Design review of a nanobody against a taurine dioxygenase

The target was the alpha-ketoglutarate-dependent taurine dioxygenase from Deinococci.

Target sequence: MSAPNALFDLAVNRAAGVLRGLRPTDRAAALREWHARTRFARRVPLEAVVACLEGRPEGGEWHWSGGPQGAWLPGRAPFP

Starting nanobody, numbered sequentially along the chain: EVQLQASGGGLVQAGGSLRLSCAASGSDATINAMAWYRQSPGKERELVAKSAILSTTIADSVKGRFTISNDAAKNTVDLQMNSLKPEDTAVYYCNAFVNRASEGRLRLYSVWGQGTQVTVSS

All structures here were modeled, so every effect on binding is a prediction rather than a measurement.

The first step combined Leu54→Ala in the nanobody's CDR2 with Ala101→Val in CDR3. Leu54 had rested against target Leu19 and Leu53, and Ala101 against target Asn5 and Trp72. The variant was predicted to bind far more weakly than the start. It could not be placed reliably on the target. Lost hydrophobic contact was a plausible cause, though either change could have been responsible.

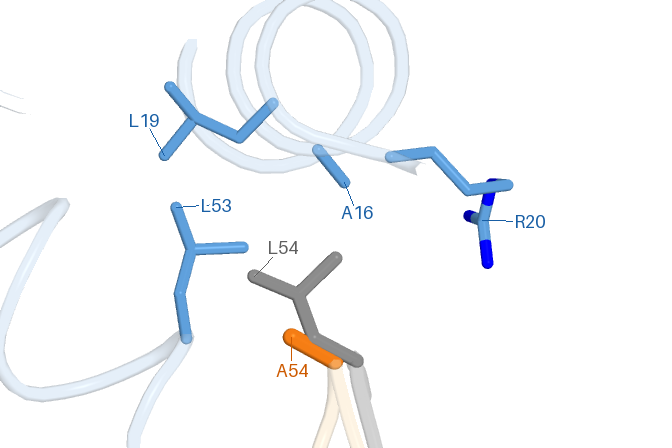
Leu54→Ala laid onto the earlier pose near target Leu19 and Leu53, with the old side chain gray, the new one orange and target residues blue. Dashes in these pictures mark polar contacts in a single prediction; the text goes by what most predictions agree on, which may be fewer bonds.

Leu54→Gln next altered the same leucine contact on its own. It ranked far worse than the start, and no dependable binding arrangement emerged. A polar amide probably made a poor partner for the target's two leucines.

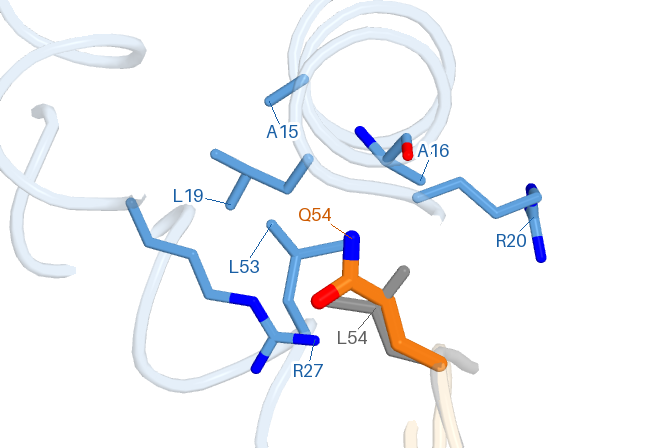
Leu54→Gln laid onto the earlier pose near target Leu19, Arg20 and Leu53.

Leu108→Val shortened a CDR3 side chain that lay against target Ala48 and Trp62. This was predicted to strengthen binding, and the variant became the running best. The nanobody shifted, placing Val108 on the target's Gly55, Arg56 and Pro57 loop. Binder Ile53 gained target Leu19 and Arg20, while binder Leu54 left both target leucines. The smaller side chain may have let the whole interface settle differently.

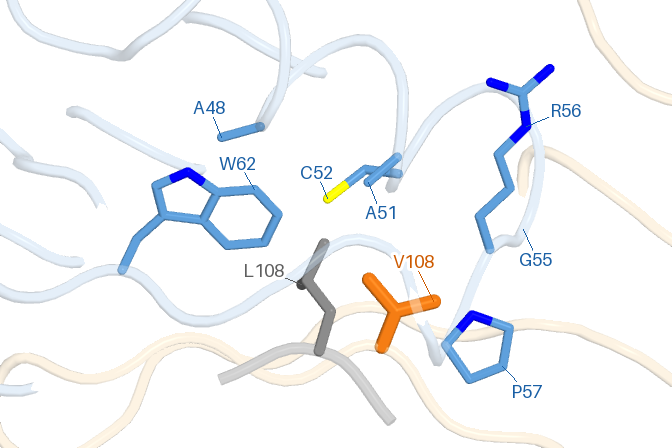
Leu108→Val with target Ala48, Gly55, Arg56, Pro57 and Trp62.

With Val108 carried forward, the next step paired Ala33→Arg in CDR1 with Val108→Pro. Ala33 had contacted target Glu54, just before the loop beneath Val108. The pair was predicted to be strongly deleterious, and its placement was uncertain. Arginine may have crowded a tight site, or proline, which lacks a backbone NH, may have distorted CDR3.

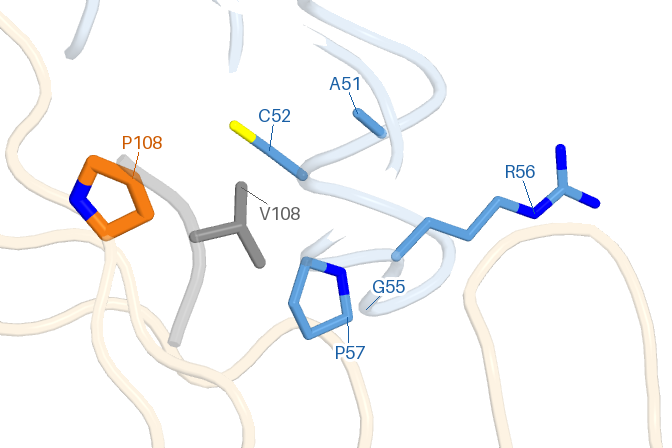
Val108→Pro laid onto the earlier pose beside target Gly55, Arg56 and Pro57.

Gly104→Asp added a charged side chain where CDR3 only grazed target Asn5, Trp62, His63, Trp64 and Trp72. Binding was predicted to weaken sharply. No reliable complex was obtained, but glycine permits close approaches and backbone angles that other residues resist, and the loop may have depended on that freedom.

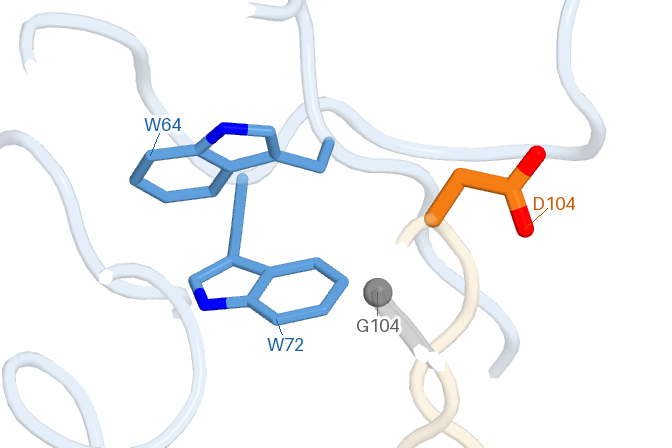
Gly104→Asp near target Trp64 and Trp72.

Phe97→Thr and Val108→Glu replaced two CDR3 residues that both covered target Gly55 and Pro57. The result ranked far worse than the running best. Thr97 scarcely reached target Gly55, while Glu108 kept Pro57 and hydrogen-bonded to the target's Glu58 backbone. Binder Lys50 and Ile53 lost hydrogen bonds to target Glu54. The new polar contact apparently could not repay these losses and the reduced nonpolar cover.

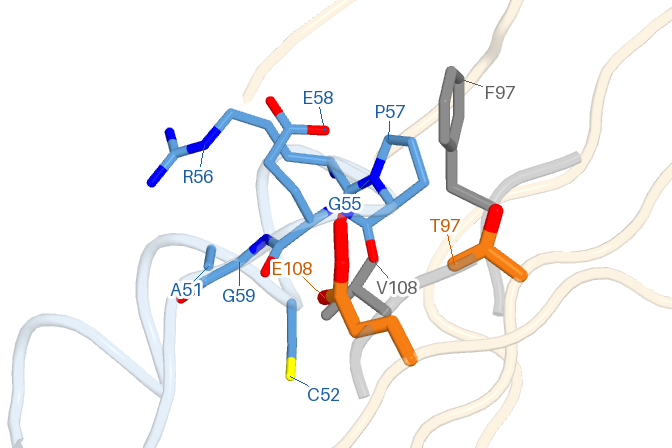
Phe97→Thr and Val108→Glu with target Gly55, Pro57 and Glu58.

Ser55→Arg came together with Val108→Phe. Ser55, in CDR2, had hydrogen-bonded to target Glu54, and Val108 had sat on the adjoining target loop. This variant was predicted to bind much more weakly and had no well-defined position on the target. Both replacements were considerably larger, so either might have overfilled its site.

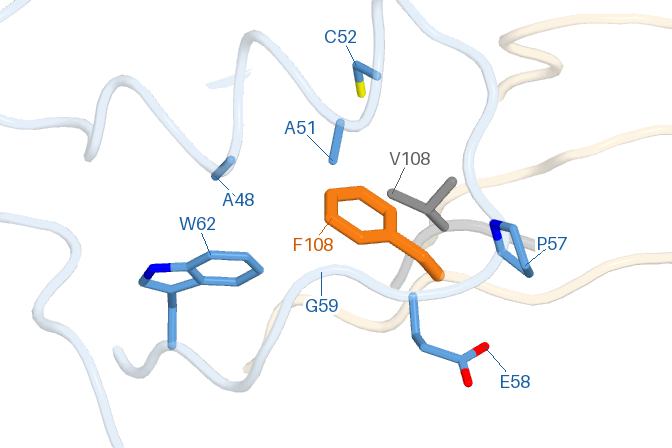
Val108→Phe near target Cys52, Pro57 and Trp62.

The following step made Ile53→Glu and Ser102→Tyr. Ile53, in CDR2, had touched target Leu19, Arg20 and Leu53, whereas Ser102, in CDR3, just brushed target Asn5. Together they were predicted to be neutral, and neither was kept. Glu53 formed a salt bridge with target Arg20 and preserved the backbone hydrogen bonds to target Arg27, Leu53 and Glu54. Tyr102 found no steady partner. The salt bridge may have offset the lost contact with target Leu19.

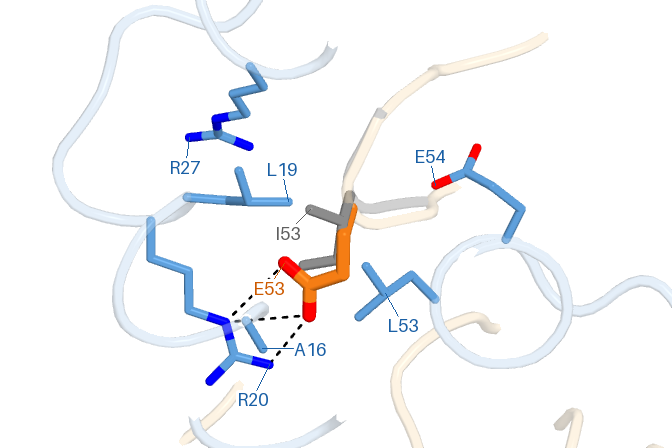
Ile53→Glu with target Leu19, Arg20, Arg27 and Leu53.

Lys50→Leu was then combined with Phe97→Ser. The CDR2 lysine had donated hydrogen bonds to the backbone of target Glu54 and Gly55, and Phe97 had lain over target Gly55 and Pro57. The changes were predicted to impair binding severely, leaving no trustworthy model of the complex. Leucine's side chain cannot make those bonds and serine offers little nonpolar surface, so either loss could have mattered.

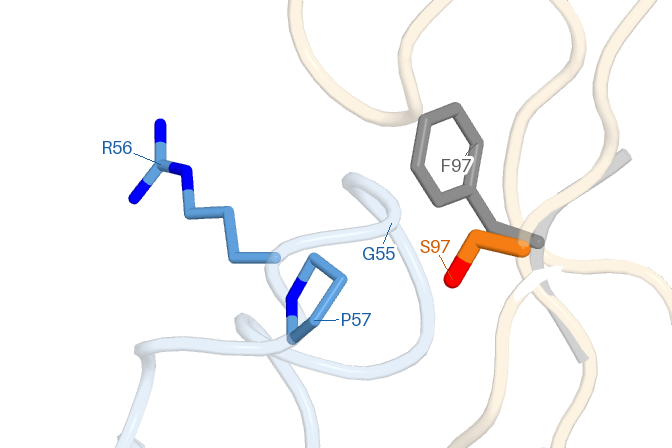
Phe97→Ser laid onto the earlier pose beside target Gly55, Arg56 and Pro57.

Arg105→Phe changed a CDR3 residue in only glancing contact with target Trp62 and Trp72. It ranked far worse, and the nanobody could not be positioned with confidence. The arginine's sparse contacts did not explain so large an effect. A rigid aromatic ring may have disturbed the loop's shape.

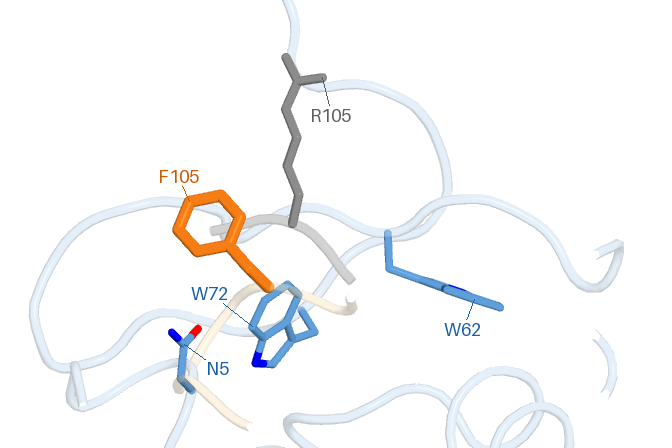
Arg105→Phe laid onto the earlier pose near target Asn5, Trp62 and Trp72.

Asn32→Phe in CDR1 accompanied Leu106→Thr in CDR3. Asn32 had hydrogen-bonded to target Arg20 and touched target Leu53, while Leu106 had nestled among target Phe8, Cys52 and Trp62. Much weaker binding was predicted, with no settled arrangement to inspect. Losing the asparagine's hydrogen bond and putting a hydroxyl into a hydrophobic patch were both possible causes.

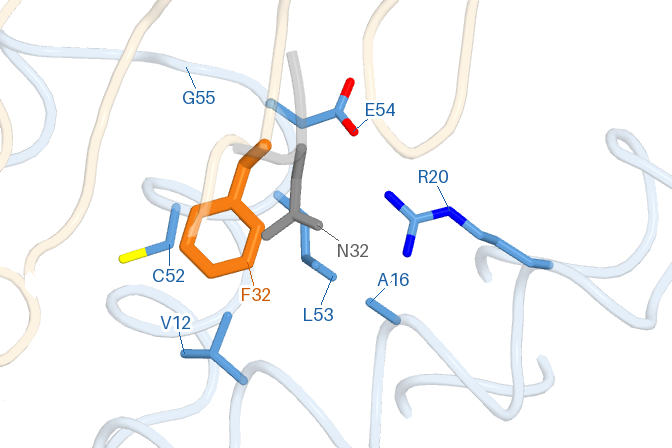
Asn32→Phe laid onto the earlier pose near target Arg20 and Leu53.

Thr30→Arg and Leu106→Val came next. Thr30, in CDR1, had hydrogen-bonded to target Asn13, and Leu106 occupied the hydrophobic patch just described. This pair was predicted to improve binding, and both changes entered the running best. Arg30 made no consistent contact, and Val106 lay against target Phe8 and Trp72. Valine kept the site nonpolar, but the contacts did not show why the design gained or which change was responsible.

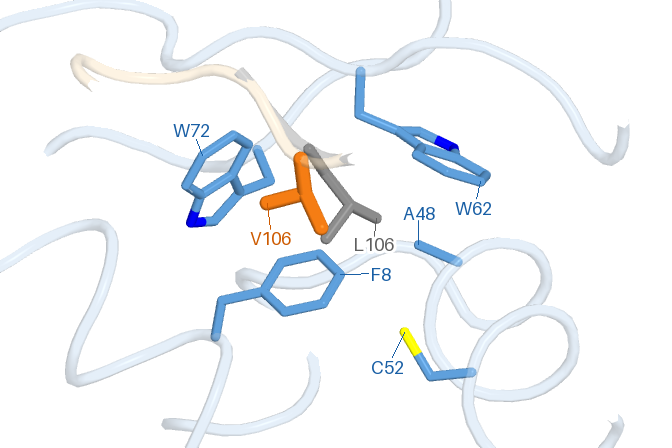
Leu106→Val with target Phe8, Cys52, Trp62 and Trp72.

On that design, Ala33→Pro and Ser102→Thr altered a contact with target Glu54 and a faint one with target Asn5, respectively. The variant ranked far worse. Pro33 spread across target Leu53, Glu54 and Gly55, and the Thr102 backbone bonded to target Asn5. However, binder Asn32 lost its hydrogen bond to target Arg20, and binder Ile53 its backbone pairing with target Leu53. Those losses probably outweighed the additions.

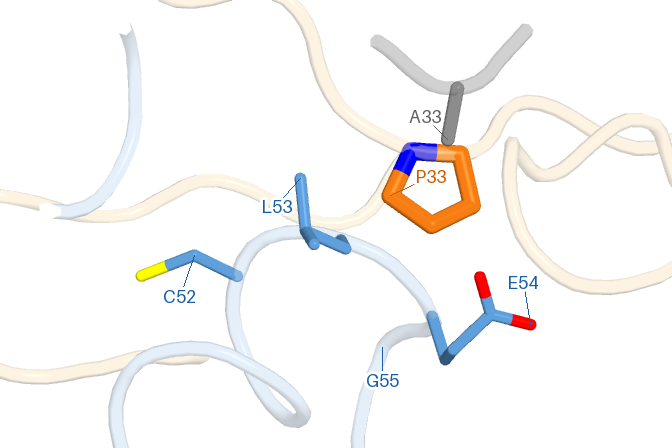
Ala33→Pro beside target Leu53, Glu54 and Gly55.

Ser110→Trp enlarged a CDR3 residue that only skimmed target Pro57. The change was predicted to weaken binding greatly. Tryptophan covered target Gly55, Arg56 and Pro57, but the nanobody moved, separating its Asn32 from target Arg20 and Leu53 and its Ala33 from target Glu54. Making room for the ring seemed to cost CDR1 its hold.

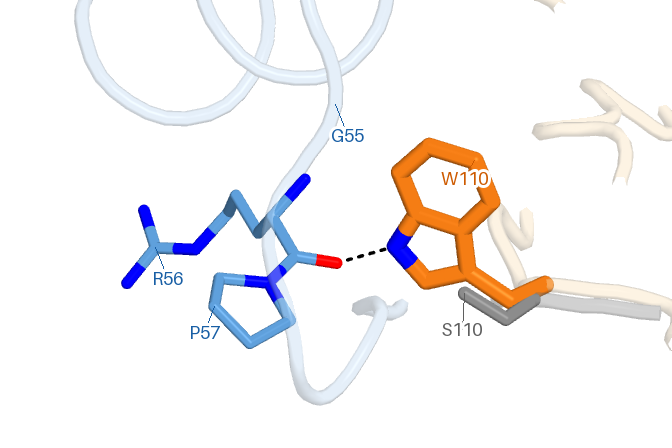
Ser110→Trp at target Gly55, Arg56 and Pro57, with the old binder laid onto the new pose.

Asn32→Leu was tried with Gly104→Ala. In the running best, Asn32 bonded to target Arg20, and Gly104 shared a backbone hydrogen bond with target Trp64. The combination was predicted to be highly deleterious. Leu32 lay against target Val12 and Cys52 instead, Ala104 had no lasting contact, and CDR2 lost backbone bonds to target Glu54. The missing hydrogen bonds were a likely cause, though the two changes could not be separated.

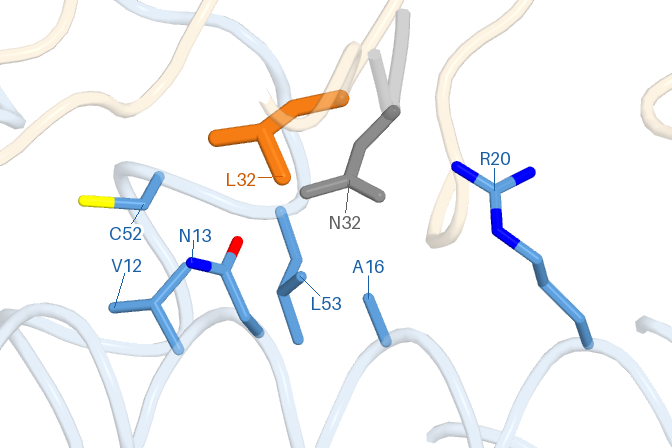
Asn32→Leu with target Val12, Arg20, Cys52 and Leu53.

Asn99→Arg and Val106→Leu both fell in CDR3, where Asn99 had touched target Cys52, and Val106 target Phe8 and Trp72. The variant ranked about level with the running best and was not kept. Arg99 reached along the target's first helix, forming a salt bridge with Asp9 and a hydrogen bond to Asn13, while Leu106 added a backbone bond with target Trp62. The cost of immobilizing and desolvating arginine may have canceled these gains.

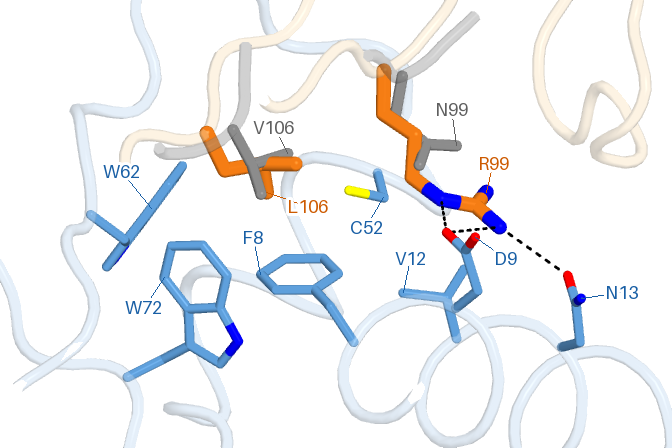
Asn99→Arg and Val106→Leu with target Phe8, Asp9, Asn13 and Trp62.

Ile53→Val and Leu54→Phe altered neighbors in CDR2. Ile53 had rested on target Leu19, Arg20 and Leu53, and Leu54 on target Arg27, Val50 and Glu54. The pair was predicted to impair binding greatly. Phe54 added target Leu19 and Leu31, but target Arg20 lost contacts with binder residue 53, Asn32 and framework Ala72. Either the shorter valine or the bulkier ring may have unsettled that cluster.

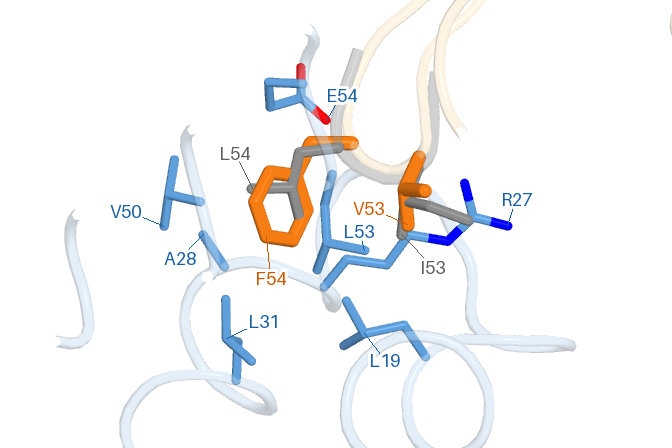
Ile53→Val and Leu54→Phe with target Leu19, Arg27, Leu31 and Val50.

Ser55→Gly and Gly104→Asn changed the residues that hydrogen-bonded to target Glu54 and Trp64, respectively. This design was predicted to bind far more weakly. Asn104 kept the backbone bond and leaned on the tryptophan, but binder Gly55 lost steady contact, and binder Asn32 and Ala33 left their former partners. Removing the serine hydroxyl may have loosened CDR2, while replacing Gly104 may have strained CDR3.

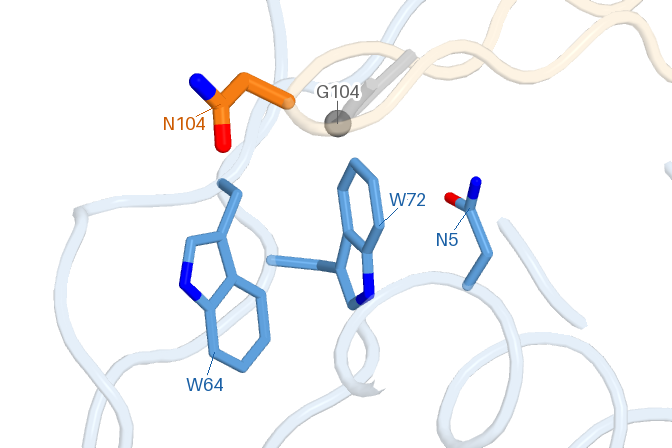
Gly104→Asn with target Asn5, Trp64 and Trp72.

Ala101→Tyr was paired with Arg105→Gly. Ala101 had contacted target Asn5, and Arg105 had only grazed target Trp62 and Trp72. The variant was predicted to bind more tightly and became the running best. Tyr101 lay across target Met1, Asn5, Phe8 and Asp9 and hydrogen-bonded to the aspartate, while Gly105 made only faint contacts. Binder Ser102 gained a backbone bond to target Asn5, and Val108 reached target Gly60. The ring's broad contact, glycine's flexibility or both may have helped.

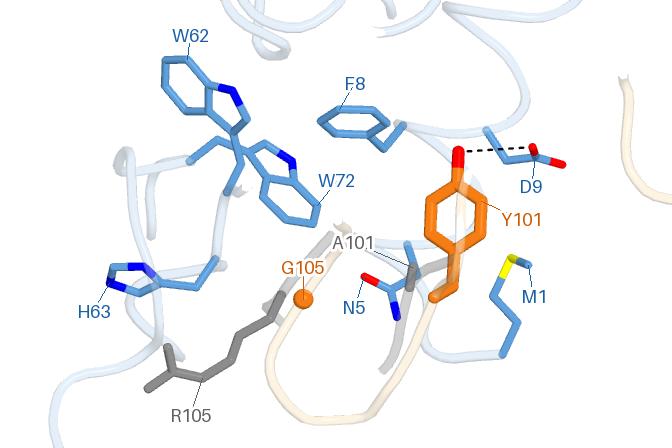
Ala101→Tyr and Arg105→Gly with target Met1, Asn5, Phe8, Asp9 and Trp62.

The best design overall carried Thr30→Arg, Ala101→Tyr, Arg105→Gly, Leu106→Val and Leu108→Val. It ranked far better than the start, and its interface was modeled with confidence.

Final nanobody: EVQLQASGGGLVQAGGSLRLSCAASGSDARINAMAWYRQSPGKERELVAKSAILSTTIADSVKGRFTISNDAAKNTVDLQMNSLKPEDTAVYYCNAFVNRYSEGGVRVYSVWGQGTQVTVSS

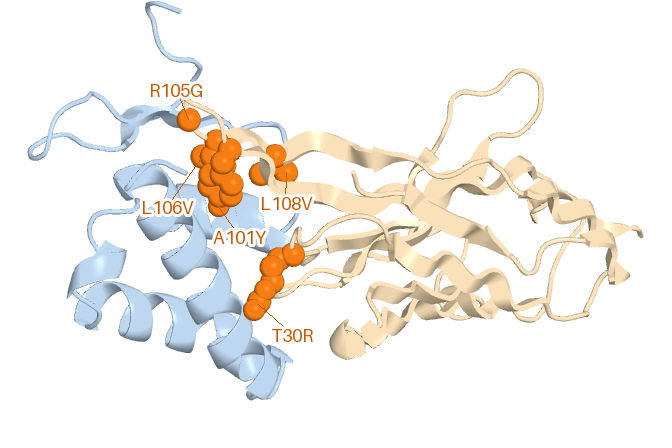
The whole final complex, with the target pale blue, the nanobody pale orange and side chains that differ from the start as orange spheres.

The predictions favored a binder that held target Arg20, Leu53 and Glu54 through hydrogen bonds from Asn32, Lys50, Ser55 and the CDR2 backbone, with a small Ala33 and aliphatic Ile53 and Leu54 alongside. Glutamate appeared tolerable at binder position 53. In CDR3 they favored Phe97 and a compact Val108 on the target's Gly55 to Pro57 loop, valine or leucine at 106 against target Phe8, and glycine at 104. Tyrosine at 101, against the target's first helix, was favored together with glycine at 105.

Glutamine at binder position 54, aspartate at 104, phenylalanine at 105 and tryptophan at 110 were each disfavored alone, whereas the other warnings came from paired changes and were less certain. Above all, the predictions argued against adding contacts at the expense of the network around target Arg20 and Glu54.